The binder covers a patch of loops and adjoining strand residues on a surface-adhesin protein E-like domain-containing protein from Pseudomonadota. Leucines and a tryptophan offer nonpolar surface there, among polar and charged neighbors. All structures and binding effects described here are inferred by computation, and none has been measured.

Target sequence: MKKILLALMLALISTGTMAEWTKIGESTDKGGYTAYADLTSIHKGGNRVKMWVFFDYTLEQKFSGVIFLSEKIRREYDCKGKHMRTLSYSLFSWNMESGQLVRKYNQPQKWEKIQPAEISETEWETACNQQD

Starting minibinder, 85 residues: MREELLKGAQEALRLYEENPKANLDAIRKILEDMMAIAPAYDPQIYTRVKTIYNHFIYLMFDDPDKVEHGEAGIRYLKELIAQLQ

In silico complex, binder last:
């Protein structure tokens, strides 16, 4: 009974996380993908903002020997310097965070400059343009 | 509707294994019919049929990666069949 209830609560938490995605854009890169953000995850600290984003791919993606169709990403944005970095990511075998978790990486990556007219610019605008 | 989707997926795979080149239009039509009924059954299944369709139709285009995309689509079709059984 308790183990079953705990498993159900964990499943509900995972489902609820997926229900919080707001579409913020689309890209033709990588054969096409839709970008989402969890607007309730926006956390500001000075000129830095953290936000969860999610990419849902039209075509199969390959990264370091892993095949996936969607990914969940925790980003940090520099609102003054217009840079971003990935804090962590999770790759999923099917669309919309379904199927199996095939890779998870929790080490912050290098800061990168945000280029105009890319999804990263849309992410940065979403995170930095006052979601308070 | 699960059985209708399963039968469609199985027939699409059979046609591919028989002759993918000759059967492209028949397979495409089956996948399109499945996309029409899948939303009422299960939105996740609709998304998966759509992914299969989007990979498969590259076999109809003059794209240098068309074989890779088509083969990925068939791999996903086999996974969908397993899910629907």
């Amino acid at each position: 009974m308790k183990k079953i209830l705990l498993a159900l609560m964990l499943a509900l938490i995972s489902t609820g996380t997926m229900a919080e995605w707001t579409k913020i854009g689309e890209s033709t890169d990588k054969g096409g993908y839709t970008a989402y953000a969890d607007l309730t995850s926006i956390h500001k600290g000075g000129n830095r903002v953290k936000m969860w984003v999610f990419f849902d791919y039209t075509l199969e993606q390959k990264f370091s020997g892993v095949i996936f169709l969607s990914e969940k990403i925790r980003r940090e944005y520099d609102c003054k310097g217009k840079h971003m970095r990935t804090l962590s990511y999770s790759l999923f075998s099917w669309n919309m965070e379904s199927g199996q978790l095939v890779r998870k990486y929790n080490q912050p990556q290098k800061w990168e400059k945000i280029q105009p007219a890319e999804i990263s610019e849309t992410e940065w605008e979403t995170a930095c343009n006052q979601q308070d | 509707m699960r059985e209708e989707l399963l039968k469609g997926a199985q027939e699409a795979l059979r046609l591919y294994e028989e002759n993918p080149k000759a059967n492209l239009d028949a397979i495409r039509k089956i996948l399109e019919d499945m996309m029409a009924i899948a939303p009422a059954y299960d939105p996740q299944i609709y998304t998966r049929v759509k992914t299969i369709y989007n990979h498969f139709i590259y076999l109809m285009f003059d794209d240098p990666d068309k074989v890779e995309h088509g083969e990925a689509g068939i791999r996903y079709l086999k996974e969908l069949i397993a899910q629907l059984q």

The binder meets this patch with its third and fourth helices. Helix 3 lies across the target loops bearing Thr58 to Glu60 and Trp94 to Ser98, and helix 4 reaches target Leu59, Glu60, Lys62, Leu69 and Trp94. Each candidate is made from the current lead and compared with it, beginning with the starting design.

What happens when binder helix 3 takes Gln44→Ser and Asn54→Leu together? The candidate ranks far worse. Gln44 only grazes target Ser98, and Asn54 rests against target Thr58. The mutant cannot be placed reliably on the target, so its contacts are unknown, and neither mutation can be blamed alone.

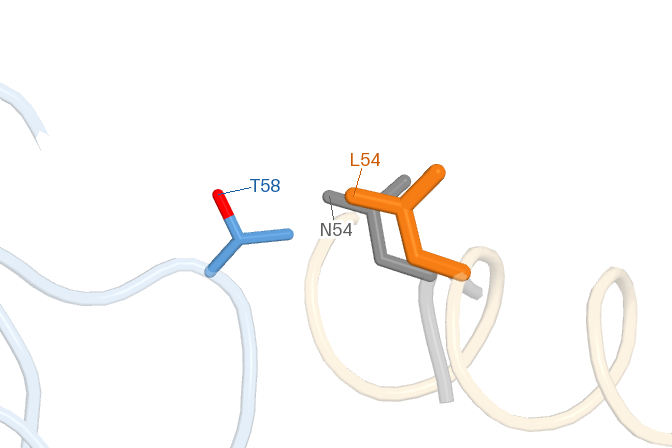
Asn54→Leu near target Thr58, with the candidate overlaid on the earlier pose, the old side chain gray, the new one orange and the target blue. In every panel, a dashed line is a polar contact in that particular model; some don't hold up in repeat predictions, and the text doesn't count them.

How does Arg48→Leu, in the same helix, fare? It is computed to be strongly unfavorable. Arg48 lies against target Trp94 and hydrogen-bonds to target Ser98, while the leucine version finds no dependable binding position. Leucine is shorter and its side chain cannot form hydrogen bonds, which suggests that this site needs reach and a polar tip.

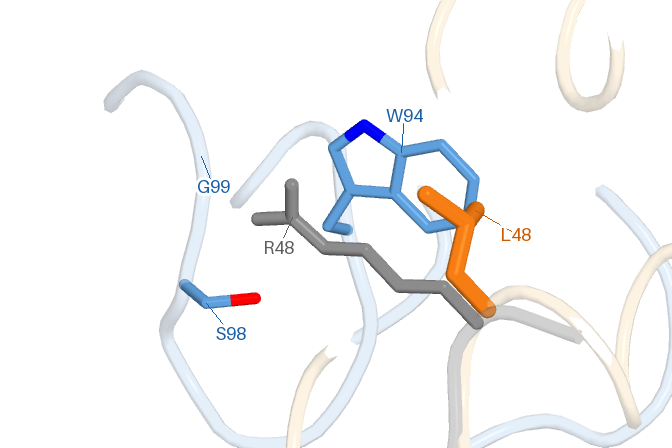
Arg48→Leu, overlaid on the earlier pose, with target Trp94, Ser98 and Gly99.

What comes of exchanging a ring for a branched chain with Tyr58→Ile in helix 3? The ranking is about the same, and the current lead stays. The binder's tyrosine sits against target Leu59, which isoleucine hardly reaches. That packing therefore seems to contribute little in this design.

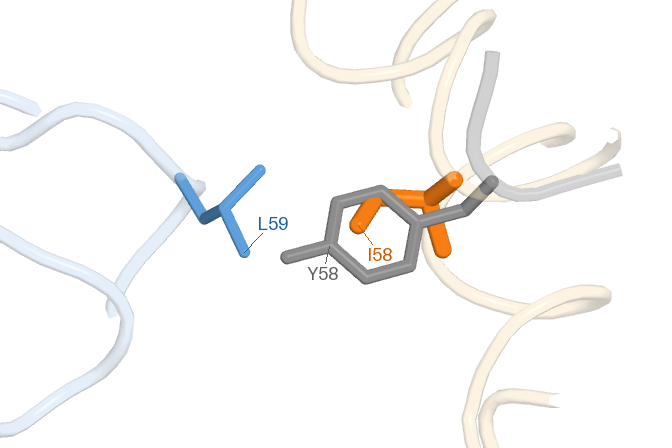
Binder Tyr58→Ile beside target Leu59.

And Tyr76→Arg, in helix 4? This candidate ranks better and becomes the current lead. Tyrosine contacts target Glu60, Leu69 and Trp94 and hydrogen-bonds to the glutamate. Arginine keeps the same neighbors, but forms a salt bridge with Glu60 and adds a hydrogen bond to the backbone of target Ser93. The likely advantage is that its long stem and flat, positively charged end can cover nonpolar surface while serving both polar partners.

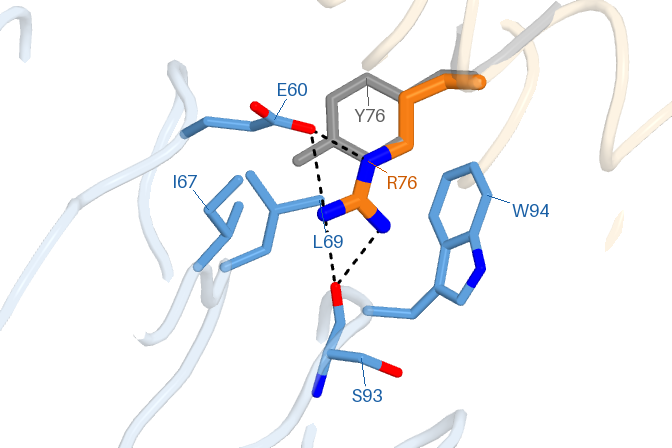
Tyr76→Arg among target Glu60, Ile67, Leu69, Ser93 and Trp94.

What if Asp25→Ala in helix 2 is paired with Arg76→Tyr? The pair ranks far worse. Asp25 has no lasting contact with the target, whereas replacing Arg76 removes the charge that pairs with target Glu60. No trustworthy complex emerges. Since the starting design does dock with tyrosine here, Asp25→Ala may matter too, in a way the contacts do not explain.

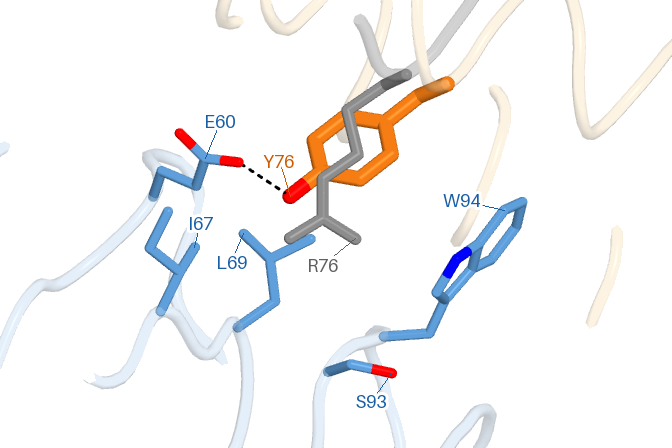
Arg76→Tyr with target Glu60, Ile67, Leu69, Ser93 and Trp94.

Where do Gln44→His and Arg76→Leu leave the design? Together they are computed to be highly unfavorable. Gln44 makes only glancing contact with target Ser98, while Arg76 makes polar bonds that leucine cannot. Their loss is a plausible cause, but the candidate's placement is uncertain and the two mutations are not separated here.

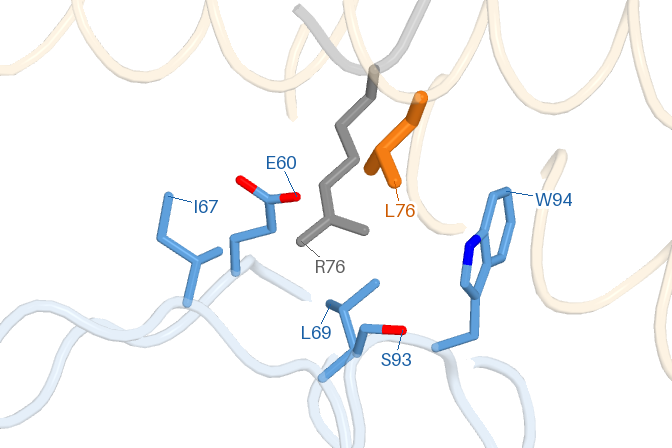
Arg76→Leu with target Glu60, Ile67, Leu69, Ser93 and Trp94.

Does Pro39→Ala in helix 2 move the ranking? It is essentially neutral and is not carried forward. Neither residue has steady contact with the target. Alanine generally suits a helix better than proline does, but no benefit shows in this prediction.

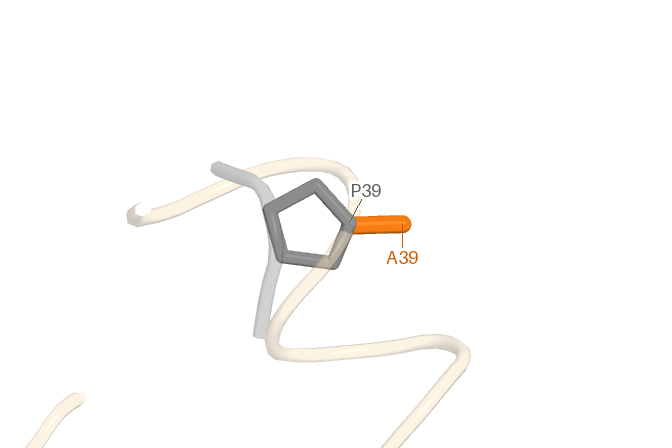
Pro39→Ala, with no target residue close enough to draw.

What about removing a negative charge from helix 1 with Glu4→Gln? The candidate ranks about level with the current lead, which keeps its glutamate. Neither the acid nor the amide engages the target, which is probably why the charge matters little.

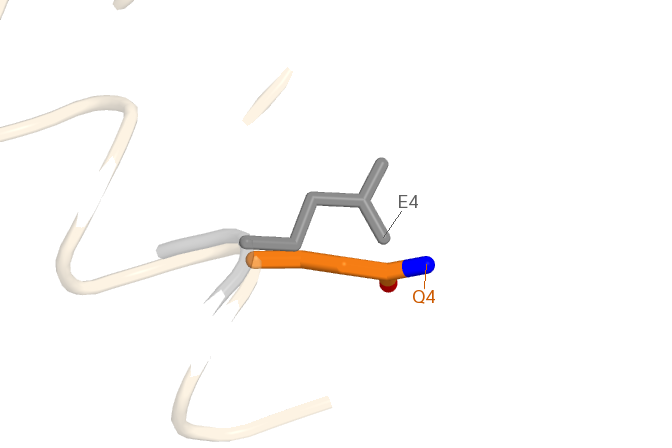
Glu4→Gln, with no target residue within drawing range.

How does the interface respond to Thr47→Arg in helix 3 with His69→Tyr in helix 4? The combination is computed to be favorable, and both mutations join Arg76 in the current lead. Thr47 leans on target Asn95, whereas the longer arginine lies against target Met96. Binder Tyr69 keeps the histidine's contact with target Leu59, and binder His55 gains packing against target Glu60. A closer fit to both loops may explain the gain, though neither mutation can be credited separately.

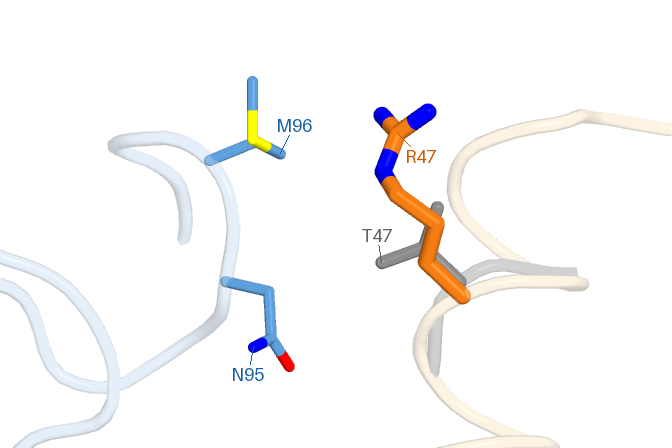
Thr47→Arg beside target Asn95 and Met96.

On this background, what does Arg76→Leu do alone? It ranks far worse. Leucine still touches target Leu69 and Trp94, but gives up the packing and salt bridge with target Glu60 and the hydrogen bond to target Ser93. Binder Glu79 also loses its packing against Trp94. Nonpolar contact alone appears insufficient at position 76.

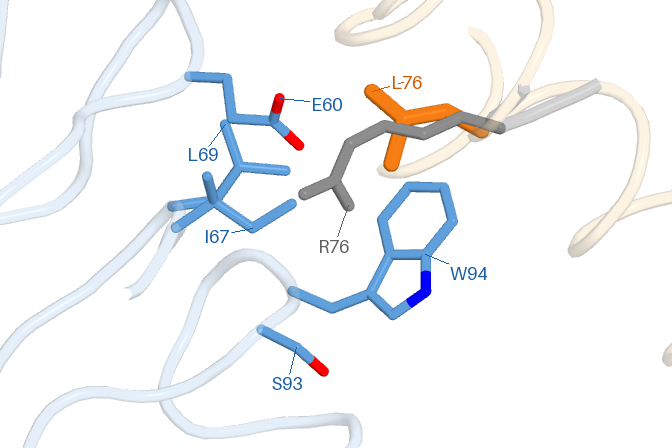
Arg76→Leu among target Glu60, Ile67, Leu69, Ser93 and Trp94.

What follows from shortening a helix 2 side chain with Leu24→Val? The ranking hardly changes, and Leu24 is retained. Neither side chain makes a persistent target contact, and the binder seems to tolerate the smaller hydrophobic residue.

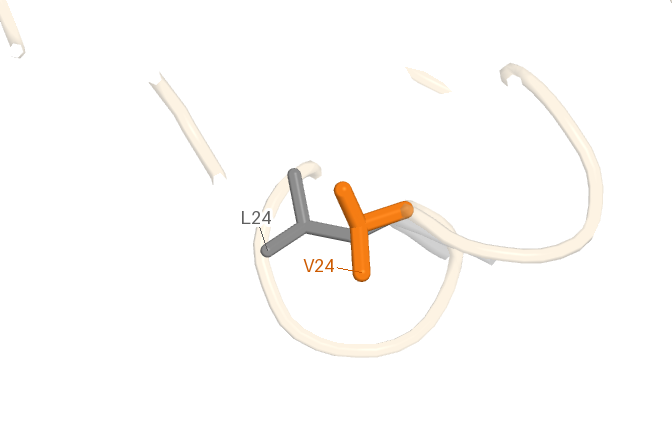
Leu24→Val, with no target residue near enough to show.

How does Asp42→Ser, in a binder loop, compare? It ranks about the same and is not adopted. Position 42 has no regular partner on the target before or after. Binder Arg47 does gain a salt bridge with target Asp56 and contact with target Asn95, so the contacts leave the unchanged ranking unexplained.

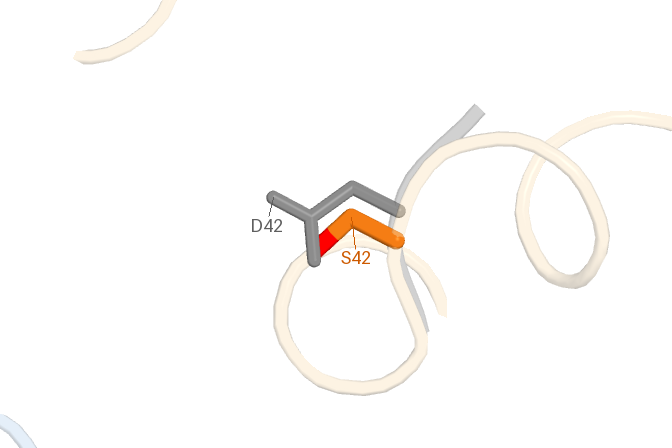
Asp42→Ser, with no target residue close enough to appear.

What is the effect of combining Leu24→Val with Arg76→His? This candidate ranks much worse. Histidine hydrogen-bonds to target Glu60 but reproduces none of arginine's other interactions. Elsewhere, binder Arg48 loses its hydrogen bond to target Ser98, and binder Thr51 its contact with target Trp94. Because Leu24→Val is neutral alone and again stays off the target, the shorter, mostly uncharged histidine is the likelier cause.

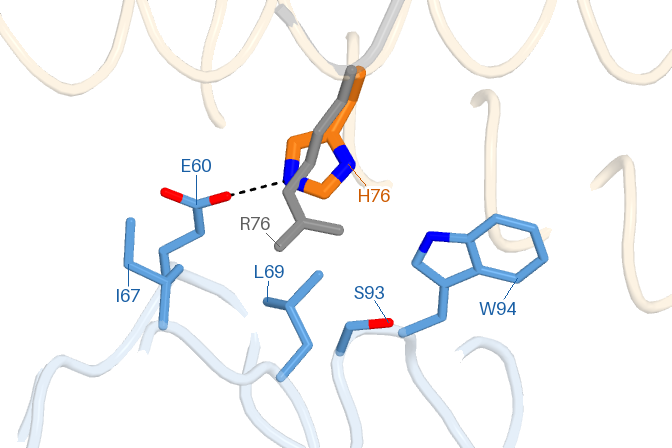
Arg76→His with target Glu60, Ile67, Leu69, Ser93 and Trp94.

And if Glu4→Gln accompanies Arg76→Tyr? The result is computed to be strongly unfavorable. Tyrosine meets target Leu69 and Trp94 and hydrogen-bonds to target Glu60, but the salt bridge and the bond to target Ser93 are gone. Glu60 also loses its packing with binder positions 55 and 76, and binder Glu68 now sits close to it, where the like charges may repel. Glu4→Gln, off the interface and neutral alone, is less suspect than the loss of arginine.

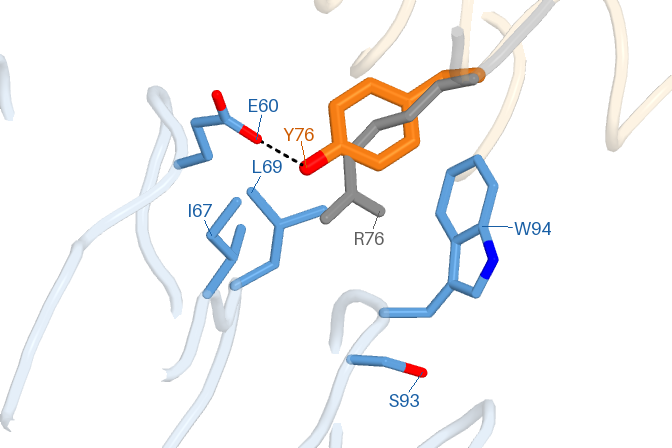
Arg76→Tyr among target Glu60, Ile67, Leu69, Ser93 and Trp94.

What does Thr51→Ile bring to helix 3? The design ranks far worse with it. Threonine fits against target Leu69 and Trp94 while hydrogen-bonding to target Asn95, and with isoleucine no convincing arrangement is found. Isoleucine keeps the branched shape but replaces the hydroxyl with an ethyl group, so a lost hydrogen bond, crowding or both could be responsible.

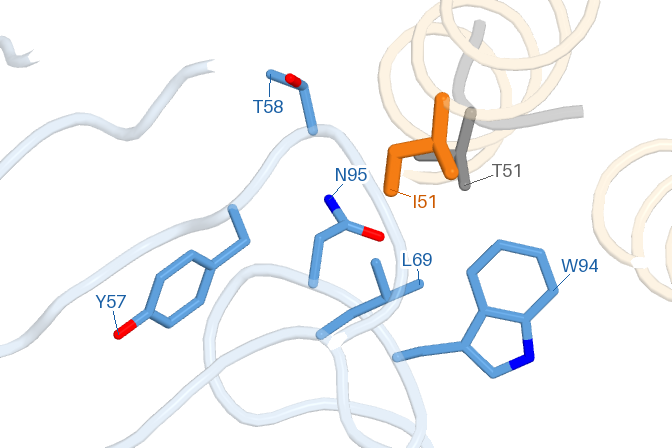
Thr51→Ile with target Tyr57, Thr58, Leu69, Trp94 and Asn95.

What happens when one positive residue replaces another, as in Arg76→Lys? The mutation is computed to be highly unfavorable. Lysine keeps the hydrogen bond to the backbone of target Ser93 and the contact with target Trp94, but no longer engages target Glu60 or Leu69. Binder His55 loses its packing against Glu60 as well. Charge alone seems inadequate, probably because lysine's small ammonium tip cannot span the partners that arginine's broad guanidinium group reaches.

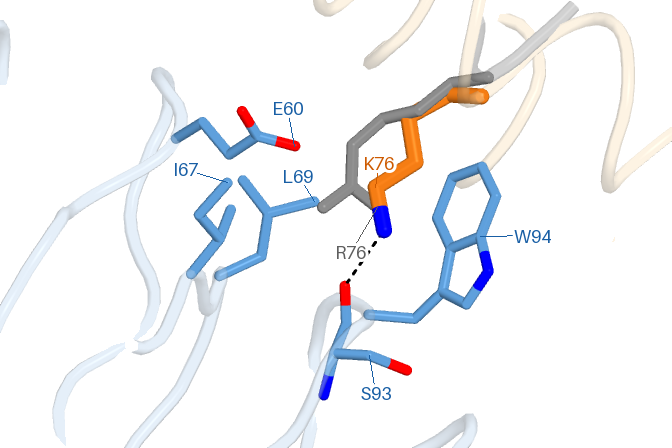
Arg76→Lys with target Glu60, Ile67, Leu69, Ser93 and Trp94.

The best design overall carries Thr47→Arg, His69→Tyr and Tyr76→Arg. It ranks far better than the starting design, and its interface is predicted with confidence.

Final sequence: MREELLKGAQEALRLYEENPKANLDAIRKILEDMMAIAPAYDPQIYRRVKTIYNHFIYLMFDDPDKVEYGEAGIRRLKELIAQLQ

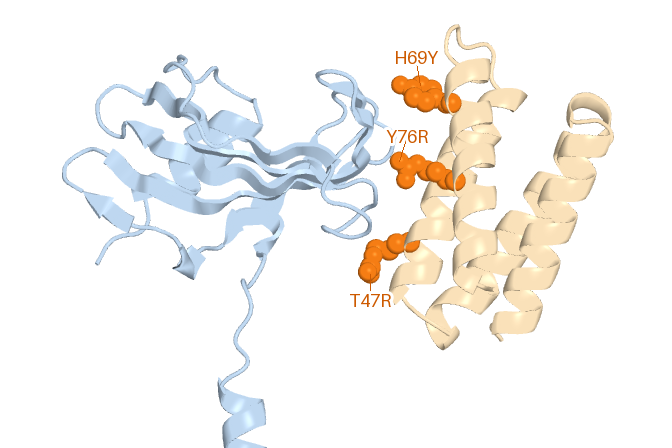
The whole final complex, with the target pale blue, the binder pale orange and the side chains that differ from the start as orange spheres.

The predictions most clearly favor arginine at binder position 76, where it covers target Leu69 and Trp94 while linking target Glu60 to the Ser93 backbone. Designs with tyrosine, leucine, histidine or even lysine there all rank worse. In helix 3 they favor a long hydrogen-bond donor at position 48 and a small hydroxyl-bearing residue at 51, each touching target Trp94 while bonding to a neighbor in the same loop.

Binder Arg47 and Tyr69 are favored as a pair, against target Met96 and Leu59 respectively. The modelled interface also keeps binder Asn54 against target Thr58, His55 against target Leu59 and Glu60, and Glu79 against target Trp94, along with salt bridges from binder Glu68 to target Lys62 and binder Arg75 to target Glu60, though none of these binder residues is varied alone. The single mutations tried at binder positions 4, 24, 39, 42 and 58 make little difference.

What the predictions discourage is trading the central polar side chains for purely hydrophobic ones, or leaving target Glu60 without its partner at position 76. On this surface they favor side chains that combine close packing with a well-placed hydrogen bond or charge.